# Mutating a nanobody against a bacterial DUF7662 domain-containing protein

The target is a bacterial DUF7662 domain-containing protein, or possibly one domain of it: MSKYDPLRDHLAELGKETLTMTFSEVGRCVGGLPKSSEIHRAWWANEANPHGHVQARAWMDAGYAAEPDMARRRVTFRKVGR

The starting nanobody, numbered sequentially along its chain, is: QVQLQESGGGLEQPGGSLRLSCATSGVTFNVISIGWYRQAPGKQRELVATFLAGVLAAYADFVEGRFTISRDNAKNTVYLQMNGLRPEDTAVYYCHARLFIPGSGGTERYWGQGTQVTVSS

Predicted structure:
């Protein structure tokens, strides 16, 4: 159970190949984002390590990888087809 | 208390149109999402269209540009305009909202009673 569950659920239920959201939009659906998400590209890293990246677990459990655009302050979630 | 009341379902021919309405009450700025799901007989309920974060419209791929979600905040009503209807759109359509629970880290999902859409020749 994570504050990022609404993001996981939205991605899983929508099922699109890609979905682009601004950082503000992501924050609104999960109750806020930490400042590190807006400063550090690494916050969006697609690592399965649950101790370091609980946010990544949300989109990766839904079957997606995050592709942040730090300059435009938005992220594209892309379905991982493996 | 959150209440969602759907209307506008009915019988239509392929290629036809329907407009669903969801009258809402108790939905505030703590809304995560509000929109439409559907459930056909023998299938799981699936997302059709939603406003995420209060503003971002998102659509399932099967919509293929045929449906449009909209809202009238003065009337507290969310709409689903359905054009180009196909037999596979036959389902019960549910209004749905997800909200943050005040003072909690949790969320709650609310469902209307559903409105039947039937598309057949």
């Amino acid at each position: 159970m994570s504050k990022y569950d609404p993001l996981r659920d939205h991605l899983a239920e929508l099922g699109k190949e890609t979905l682009t959201m601004t950082f503000s939009e992501v924050g609104r659906c999960v109750g806020g984002l930490p400042k590190s998400s807006e400063i550090h590209r690494a916050w969006w890293a697609n690592e399965a390590n649950p101790h370091g990246h609980v946010q990544a677990r949300a989109w990766m459990d839904a079957g997606y990888a995050a592709e942040p655009d730090m300059a435009r302050r938005r992220v594209t979630f892309r379905k991982v087809g493996r | 208390q959150v209440q969602l009341q759907e209307s506008g379902g009915g019988l239509e021919q392929p290629g036809g149109s329907l407009r669903l309405s969801c009258a809402t009450s108790g939905v505030t700025f703590n809304v995560i999402s509000i929109g439409w799901y559907r459930q056909a007989p023998g299938k799981q309920r699936e997302l059709v269209a939603t406003f995420l974060a209060g503003v971002l419209a998102a659509y399932a791929d099967f919509v293929e540009g045929r449906f449009t979600i909209s809202r009238d905040n003065a009337k507290n009503t969310v709409y689903l305009q359905m054009n180009g209807l196909r037999p596979e759109d036959t389902a019960v359509y549910y209004c749905h909202a997800r909200l943050f629970i005040p003072g909690s880290g949790g969320t709650e999902r609310y469902w209307g009673q559903g409105t039947q859409v039937t598309v057949s020749s």

All structures and effects on binding here are a prediction model's plausible guesses, and none has been measured.

## F100K

In CDR3 of the starting design, our first reference, Phe100 rests against target Val30 and Gly31. What happens if it becomes lysine?

Predicted binding is far weaker, so phenylalanine stays. Lys100 finds no lasting partner, probably because a flexible, charged side chain is a poor substitute for a ring on this uncharged patch.

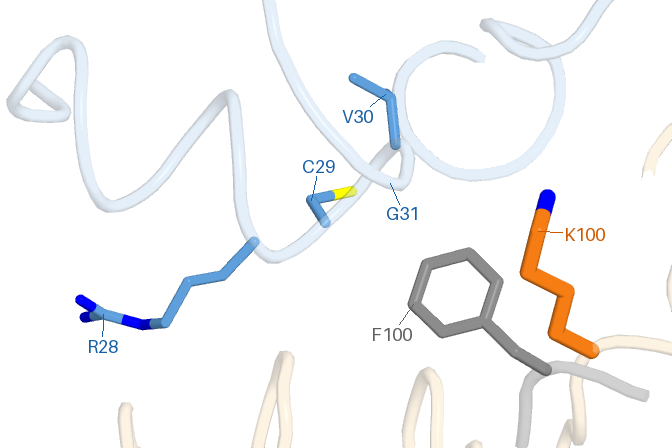
F100K near target Arg28, Cys29, Val30 and Gly31, with the old side chain gray, the new one orange and target residues blue. The close-ups each come from a single predicted structure, whose polar contacts are dashed; a bond that most other predictions lack is treated as absent in the text.

## R98Y

Arg98 in CDR3 touches target Pro6 and forms a salt bridge with Asp9. How does a tyrosine fare in its place?

The mutant ranks higher and becomes the reference. Tyr98 keeps the Pro6 contact, hydrogen-bonds to Asp9 and reaches target His10. Binder Ser33 also engages His10 and binder Ala53 meets target Glu25, while binder Leu52 leaves target Cys29. The ring may cover this helical surface better while still offering Asp9 a polar partner.

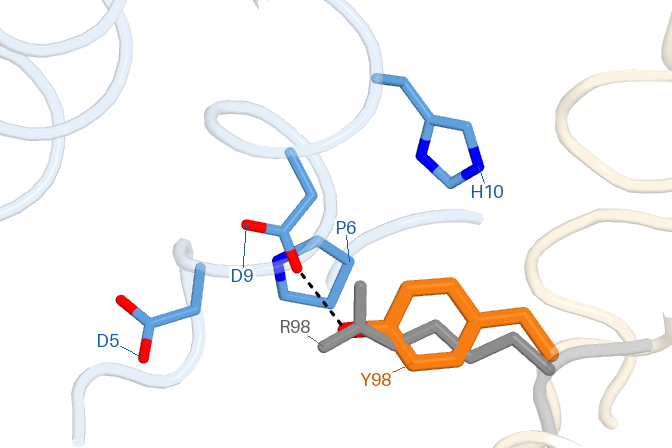
R98Y beside target Asp5, Pro6, Asp9 and His10.

## V55I

Val55 in CDR2 only grazes target Glu25 and Arg28. Does one more carbon matter?

Predicted binding is essentially unchanged, and the reference keeps valine. Ile55 settles against Glu25, and binder Asp61 adds contact with target Lys16, but these gains seem to count for little.

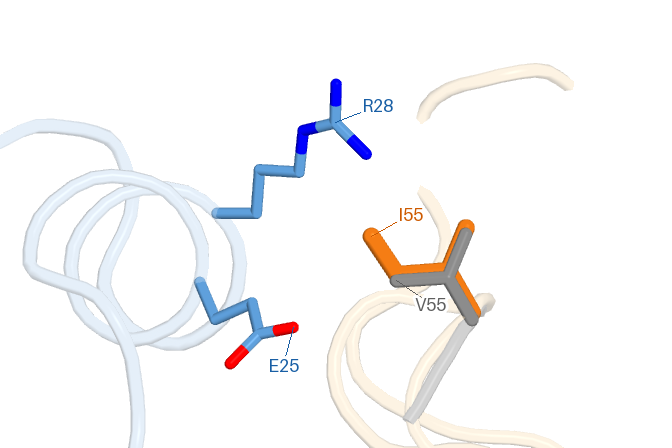
V55I with target Glu25 and Arg28.

## Y98M

The binder's Tyr98 lies against target Pro6 and His10 and hydrogen-bonds to Asp9. What does methionine, with neither ring nor hydroxyl, do here?

It ranks about level, so tyrosine remains. Met98 still touches Pro6 and His10, although target Asp9 loses both the hydrogen bond and a salt bridge from binder Arg109. This suggests that packing matters more at position 98 than the polar bond.

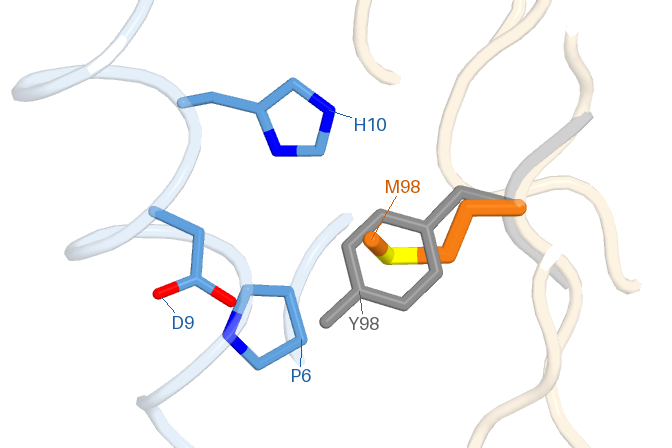
Y98M next to target Pro6, Asp9 and His10.

## I32R, S33K, A53N and L56M

In CDR1, Ile32 touches target Pro6 and Cys29, and Ser33 hydrogen-bonds to target His10. In CDR2, Ala53 meets target Glu25 and Arg28, and Leu56 also meets Glu25. What if they become arginine, lysine, asparagine and methionine, respectively?

The predicted effect is strongly negative, and all four are dropped. The nanobody can no longer be placed reliably on the target. Two long, positive side chains may crowd CDR1, but no single mutation can be blamed.

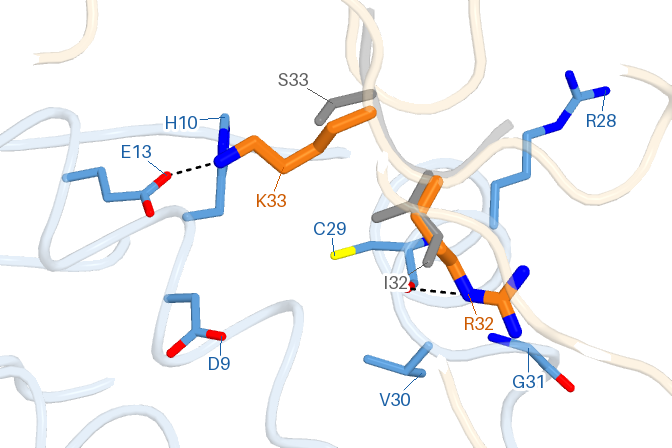
I32R and S33K amid target residues including Asp9, His10, Glu13 and Cys29.

## A58I

Ala58 in CDR2 touches target Leu14. How does the larger, hydrophobic isoleucine suit that neighbor?

Predicted binding is weaker, and alanine stays. Ile58 still touches Leu14, but the binder's framework residues Tyr37 and Leu47 lose their packing against target Glu13, and its Ala53 leaves target Arg28. The added bulk may nudge the surfaces apart.

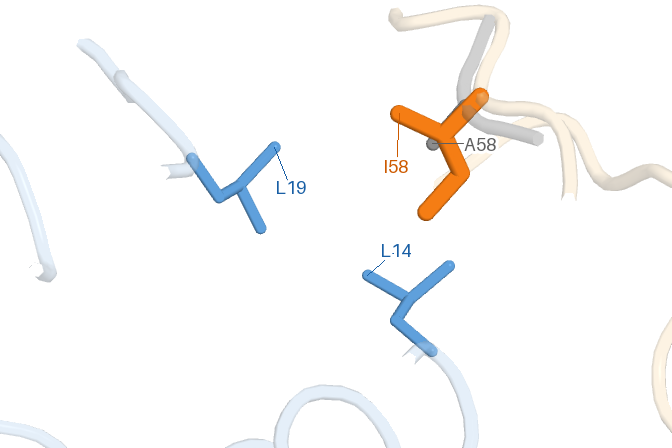
A58I alongside target Leu14 and Leu19.

## A53K

The binder's small Ala53 sits against target Glu25 and Arg28. What would lysine do beside these opposite charges?

The mutant ranks far lower and is set aside. No dependable bound arrangement emerges, so contacts cannot explain the result. Lack of room or repulsion from Arg28 could outweigh any attraction to Glu25.

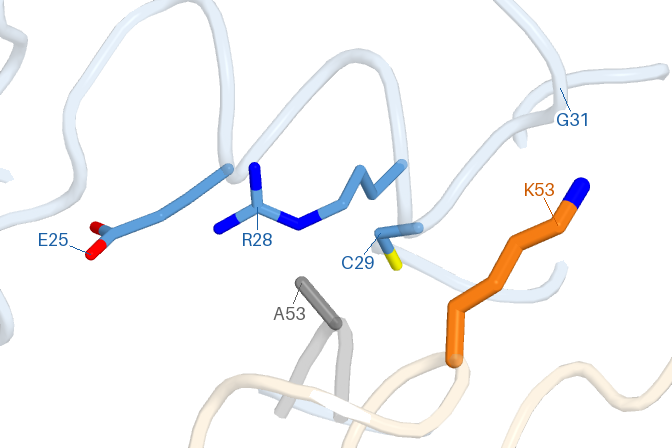
A53K with target Glu25, Arg28, Cys29 and Gly31.

## L56R

Leu56 in CDR2 also leans on target Glu25. How does a positive charge, from arginine, fare at this position?

Predicted binding is stronger, and L56R joins R98Y in the reference. Arg56 keeps the contact with Glu25, adds a salt bridge to it and hydrogen-bonds to the backbone of target Thr20. Binder Leu52 regains target Cys29, and binder Tyr98 nestles against target Asp9. Arginine probably helps by complementing a charge that leucine could only lie beside.

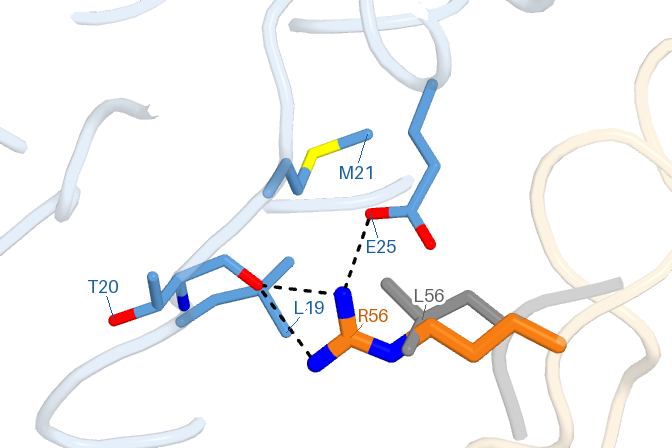
L56R near target Leu19, Thr20, Met21 and Glu25.

## S33G, V55I, A58V and F100H

Across the three CDRs, Ser33 bonds to target His10, Val55 skims target Arg28, Ala58 touches target Leu14, and Phe100 covers target Cys29, Val30 and Gly31. What follows from glycine, isoleucine, valine and histidine, in that order?

The predicted effect is positive, and all four enter the reference. His100 stays against Val30 and Gly31 while hydrogen-bonding to the target backbone at Arg28, Cys29 and Gly31. Ile55 rests on Arg28 and Val58 on Leu14. Gly33 hardly reaches His10, but binder Ile32 now touches that residue and bonds to it through its backbone. Binder Leu52 and Tyr98 lose target Cys29 and His10, respectively.

A ring that can also bond to exposed backbone is an appealing explanation, but histidine's share cannot be separated from the other changes.

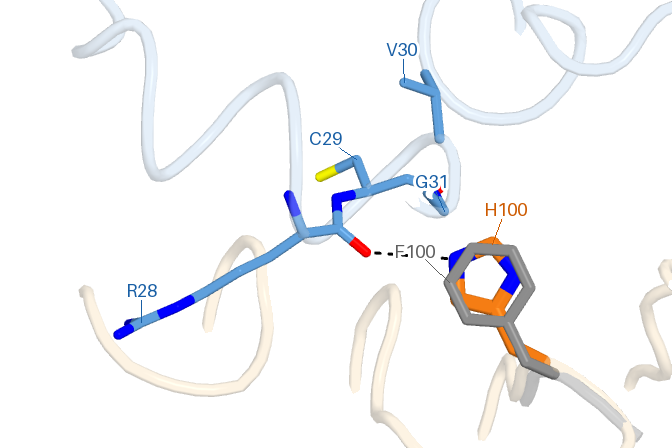
F100H beside target Arg28, Cys29, Val30 and Gly31.

## L52Y, A53V, Y98W and R109T

In CDR2, Leu52 touches target His10 and Met21, and Ala53 touches target Glu25 and Arg28. In CDR3, Tyr98 meets target Pro6 and Asp9, while Arg109 forms salt bridges with target Asp9 and Glu13. What comes of enlarging the first three to tyrosine, valine and tryptophan, and shortening the last to threonine?

Predicted binding is far weaker, and the reference stands. The complex is too uncertain for its contacts to be read. Crowding and the removal of a charge facing the acidic helix are both possible causes.

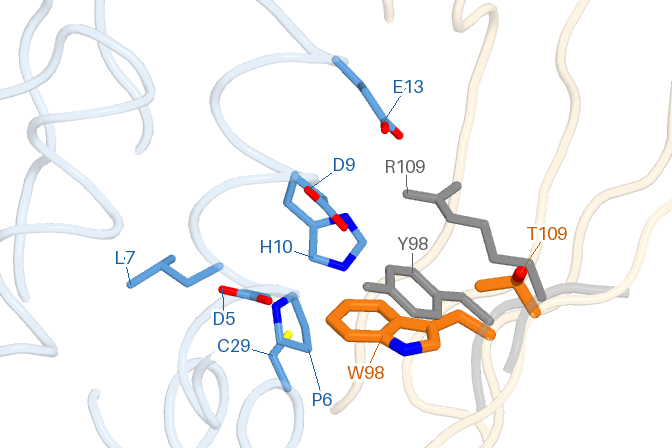
Y98W and R109T, laid onto the earlier design's pose, near target residues including Pro6, Asp9, His10 and Glu13.

## R56E

The binder's Arg56 pairs with target Glu25 and bonds to the backbone of target Thr20. What does reversing its charge do?

The mutant ranks far lower, so arginine stays. Glu56 makes neither interaction and puts a negative charge close to Glu25, which likely adds repulsion to the loss.

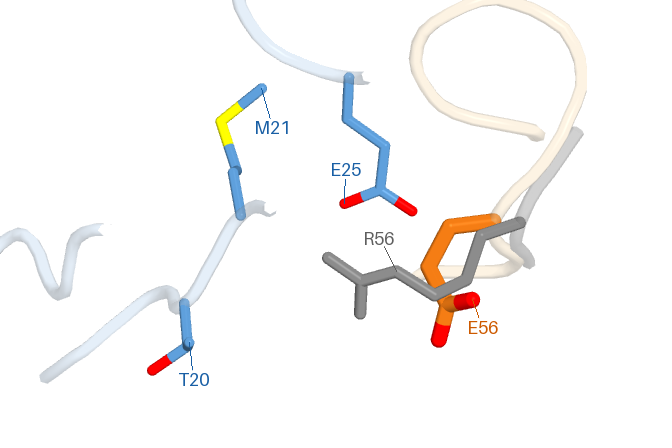
R56E with target Thr20, Met21 and Glu25.

## L52N, I55E, R56N and V58L

Within CDR2, Leu52 contacts target His10 and Met21, Ile55 target Arg28, Arg56 target Thr20 and Glu25, and Val58 target Leu14. How does the loop do with asparagine, glutamate, asparagine and leucine in those places?

The predicted effect is large and negative, and none is kept. Asn52 only brushes His10, Glu55 has no stable partner, Asn56 hydrogen-bonds to Glu25, and Leu58 still touches Leu14. Binder Ile32 also loses His10. Reduced packing and the missing salt bridge may both contribute.

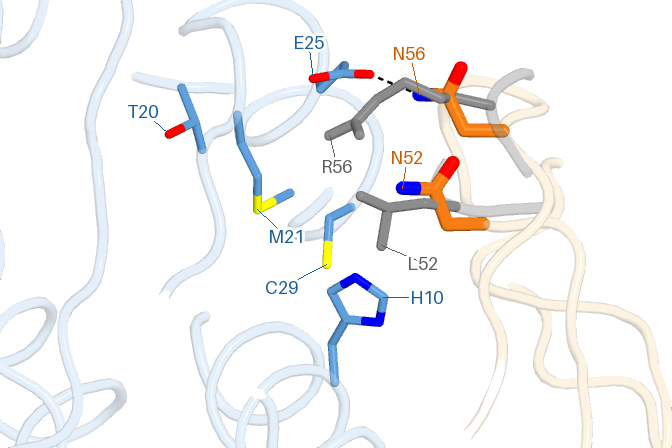
L52N and R56N near target His10, Thr20, Met21, Glu25 and Cys29.

## R56H

Binder Arg56 spans target Glu25 and the Thr20 backbone. Can histidine, another hydrogen-bond donor, do the same job?

Predicted binding is weaker, and arginine is retained. His56 touches Glu25 and hydrogen-bonds to it, but the salt bridge and the Thr20 bond are gone. Being shorter and mostly neutral, histidine seems to supply only part of what arginine offers.

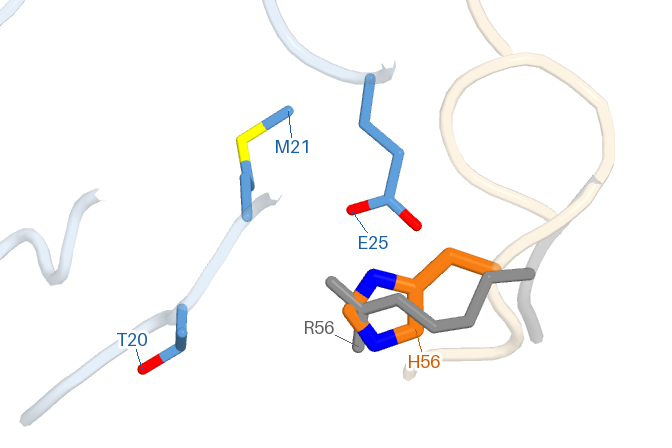
R56H next to target Thr20, Met21 and Glu25.

## Y59H

Tyr59 in CDR2 makes a backbone hydrogen bond to target Lys16. What changes with histidine?

The mutant ranks about the same and is not carried forward. His59 makes the same bond, and binder Val58 gains a contact with Lys16. A main-chain interaction presumably depends little on which ring is attached.

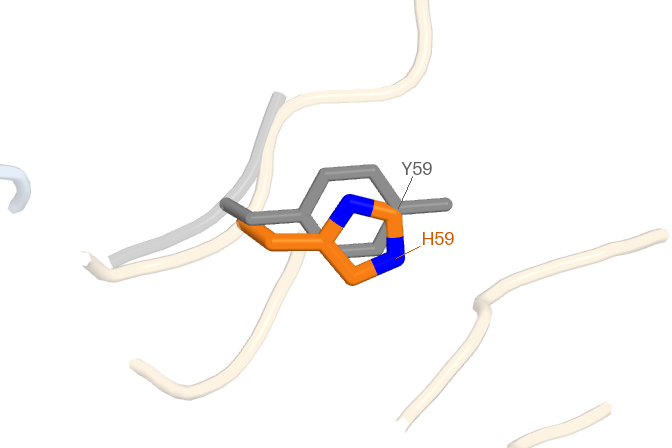
Y59H, with no target residue close enough to be drawn.

## A53N

Binder Ala53 tucks against target Glu25 and Arg28. How does asparagine, modest in size and able to hydrogen-bond, fare on its own?

It ranks lower, leaving alanine in place. Asn53 bonds to the target backbone at Glu25 and Cys29 and touches Arg28 and Cys29. However, binder Ile32 loses Cys29, binder Ile55 loses Arg28, and binder His100 loses its bond to target Gly31. The new bonds apparently cost the neighbors more than they return.

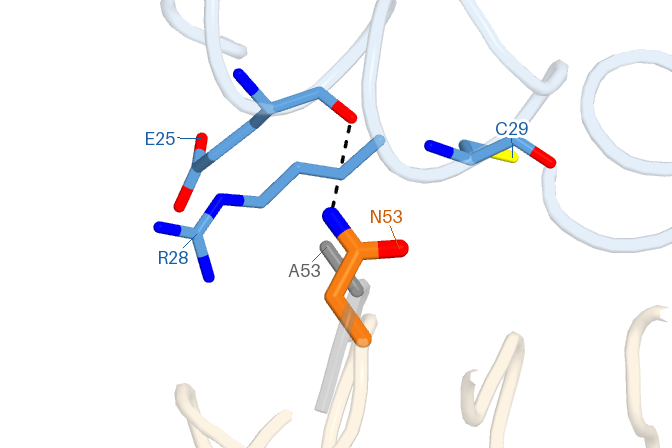
A53N beside target Glu25, Arg28 and Cys29.

## I32W

Ile32 in CDR1 fits among target Pro6, His10 and Cys29, with its backbone bonded to His10. What does tryptophan's broad ring do there?

Predicted binding is much weaker, and isoleucine stays. Trp32 makes only glancing contact with target His10, Arg28 and Cys29. The nanobody shifts, with its Leu47 leaving target Glu13 for Lys16 and its Ala53 losing target Glu25. The ring is probably too large for the space.

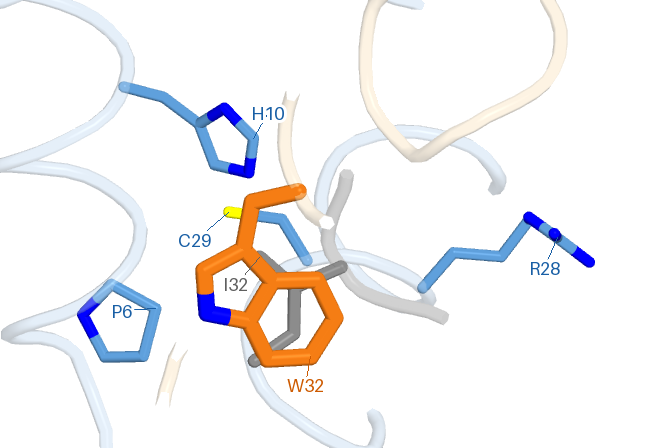
I32W among target Pro6, His10, Arg28 and Cys29.

## T28S, F29S, R56L and A57E

The binder's Thr28 and Phe29 in CDR1 and Ala57 in CDR2 have no consistent target contact, while its Arg56 holds target Thr20 and Glu25. What if the first two become serine, Ala57 becomes glutamate and Arg56 returns to leucine?

This mutant ranks far lower and is discarded. Leu56 touches Glu25 without either polar bond, and the other three still find no steady partner. Binder Ile32 loses target His10, and binder Ala53 loses target Arg28. Removing arginine plausibly contributes, given the single mutants at 56, though the others could alter loop shape.

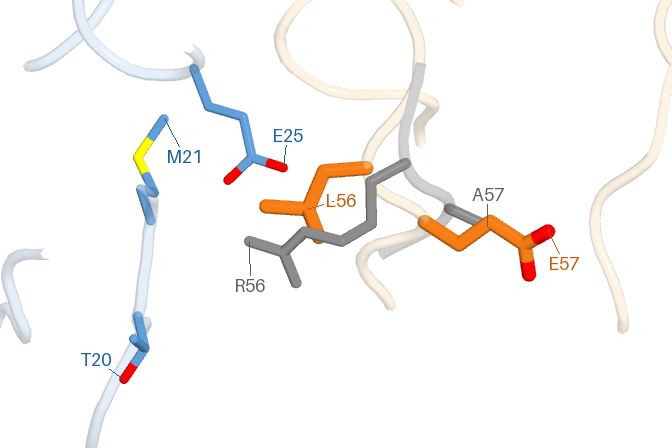
R56L and A57E near target Thr20, Met21 and Glu25.

## Y98L

Tyr98 in CDR3 lies against target Pro6 and Asp9 and hydrogen-bonds to the latter. Can leucine stand in for it?

The predicted effect is negative, so tyrosine remains. Leu98 touches target Asp9 and His10 but misses Pro6, and binder Leu47 and Val58 lose target Glu13 and Leu14, respectively. Methionine also lacked the hydrogen bond yet held level in an earlier reference, so leucine's shape and shorter reach are the likelier problem.

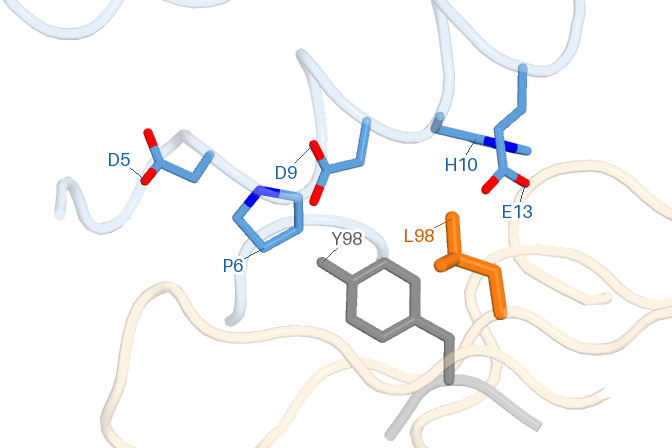
Y98L with target Asp5, Pro6, Asp9, His10 and Glu13.

## The final design and what the target favors

The best design carries S33G, V55I, L56R, A58V, R98Y and F100H. It ranks far higher than the start, and its interface is predicted with confidence.

Its sequence is: QVQLQESGGGLEQPGGSLRLSCATSGVTFNVIGIGWYRQAPGKQRELVATFLAGIRAVYADFVEGRFTISRDNAKNTVYLQMNGLRPEDTAVYYCHAYLHIPGSGGTERYWGQGTQVTVSS

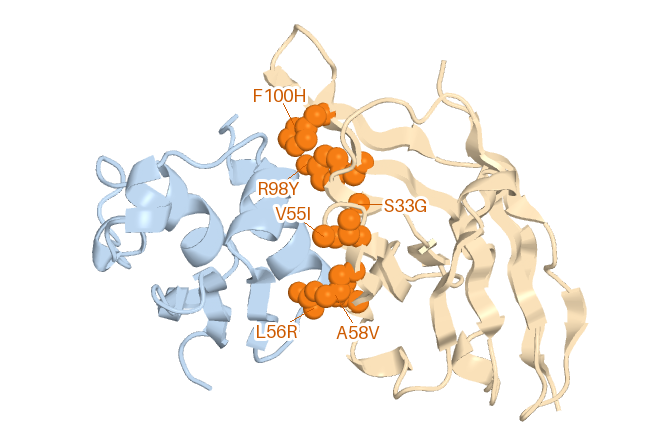
The whole final complex, with the target pale blue, the binder pale orange and side chains that differ from the start as orange spheres.

The predictions favor carefully placed charges. Binder position 56 does best with arginine, which reaches both target Glu25 and the Thr20 backbone. Binder Arg109 pairs with target Asp9 and Glu13, and binder Asp61 with target Lys16, though neither is tested alone.

In CDR3, they favor an uncharged side chain at 98 long enough to reach target Pro6, such as tyrosine or methionine. Position 100 suits a ring against target Val30 and Gly31, with histidine adding backbone bonds.

Elsewhere, they favor modest hydrophobic residues: isoleucine at 32, alanine at 53, and alanine or valine at 58. Binder Leu52 covers target His10 and Met21, while framework Tyr37 and Leu47 meet target Glu13.

The changes to avoid, as predicted, are extra bulk at 32 or 53, isoleucine at 58, leucine at 98, lysine at 100 and a negative charge at 56. Even a new hydrogen bond can come with weaker predicted binding when its side chain displaces neighboring contacts.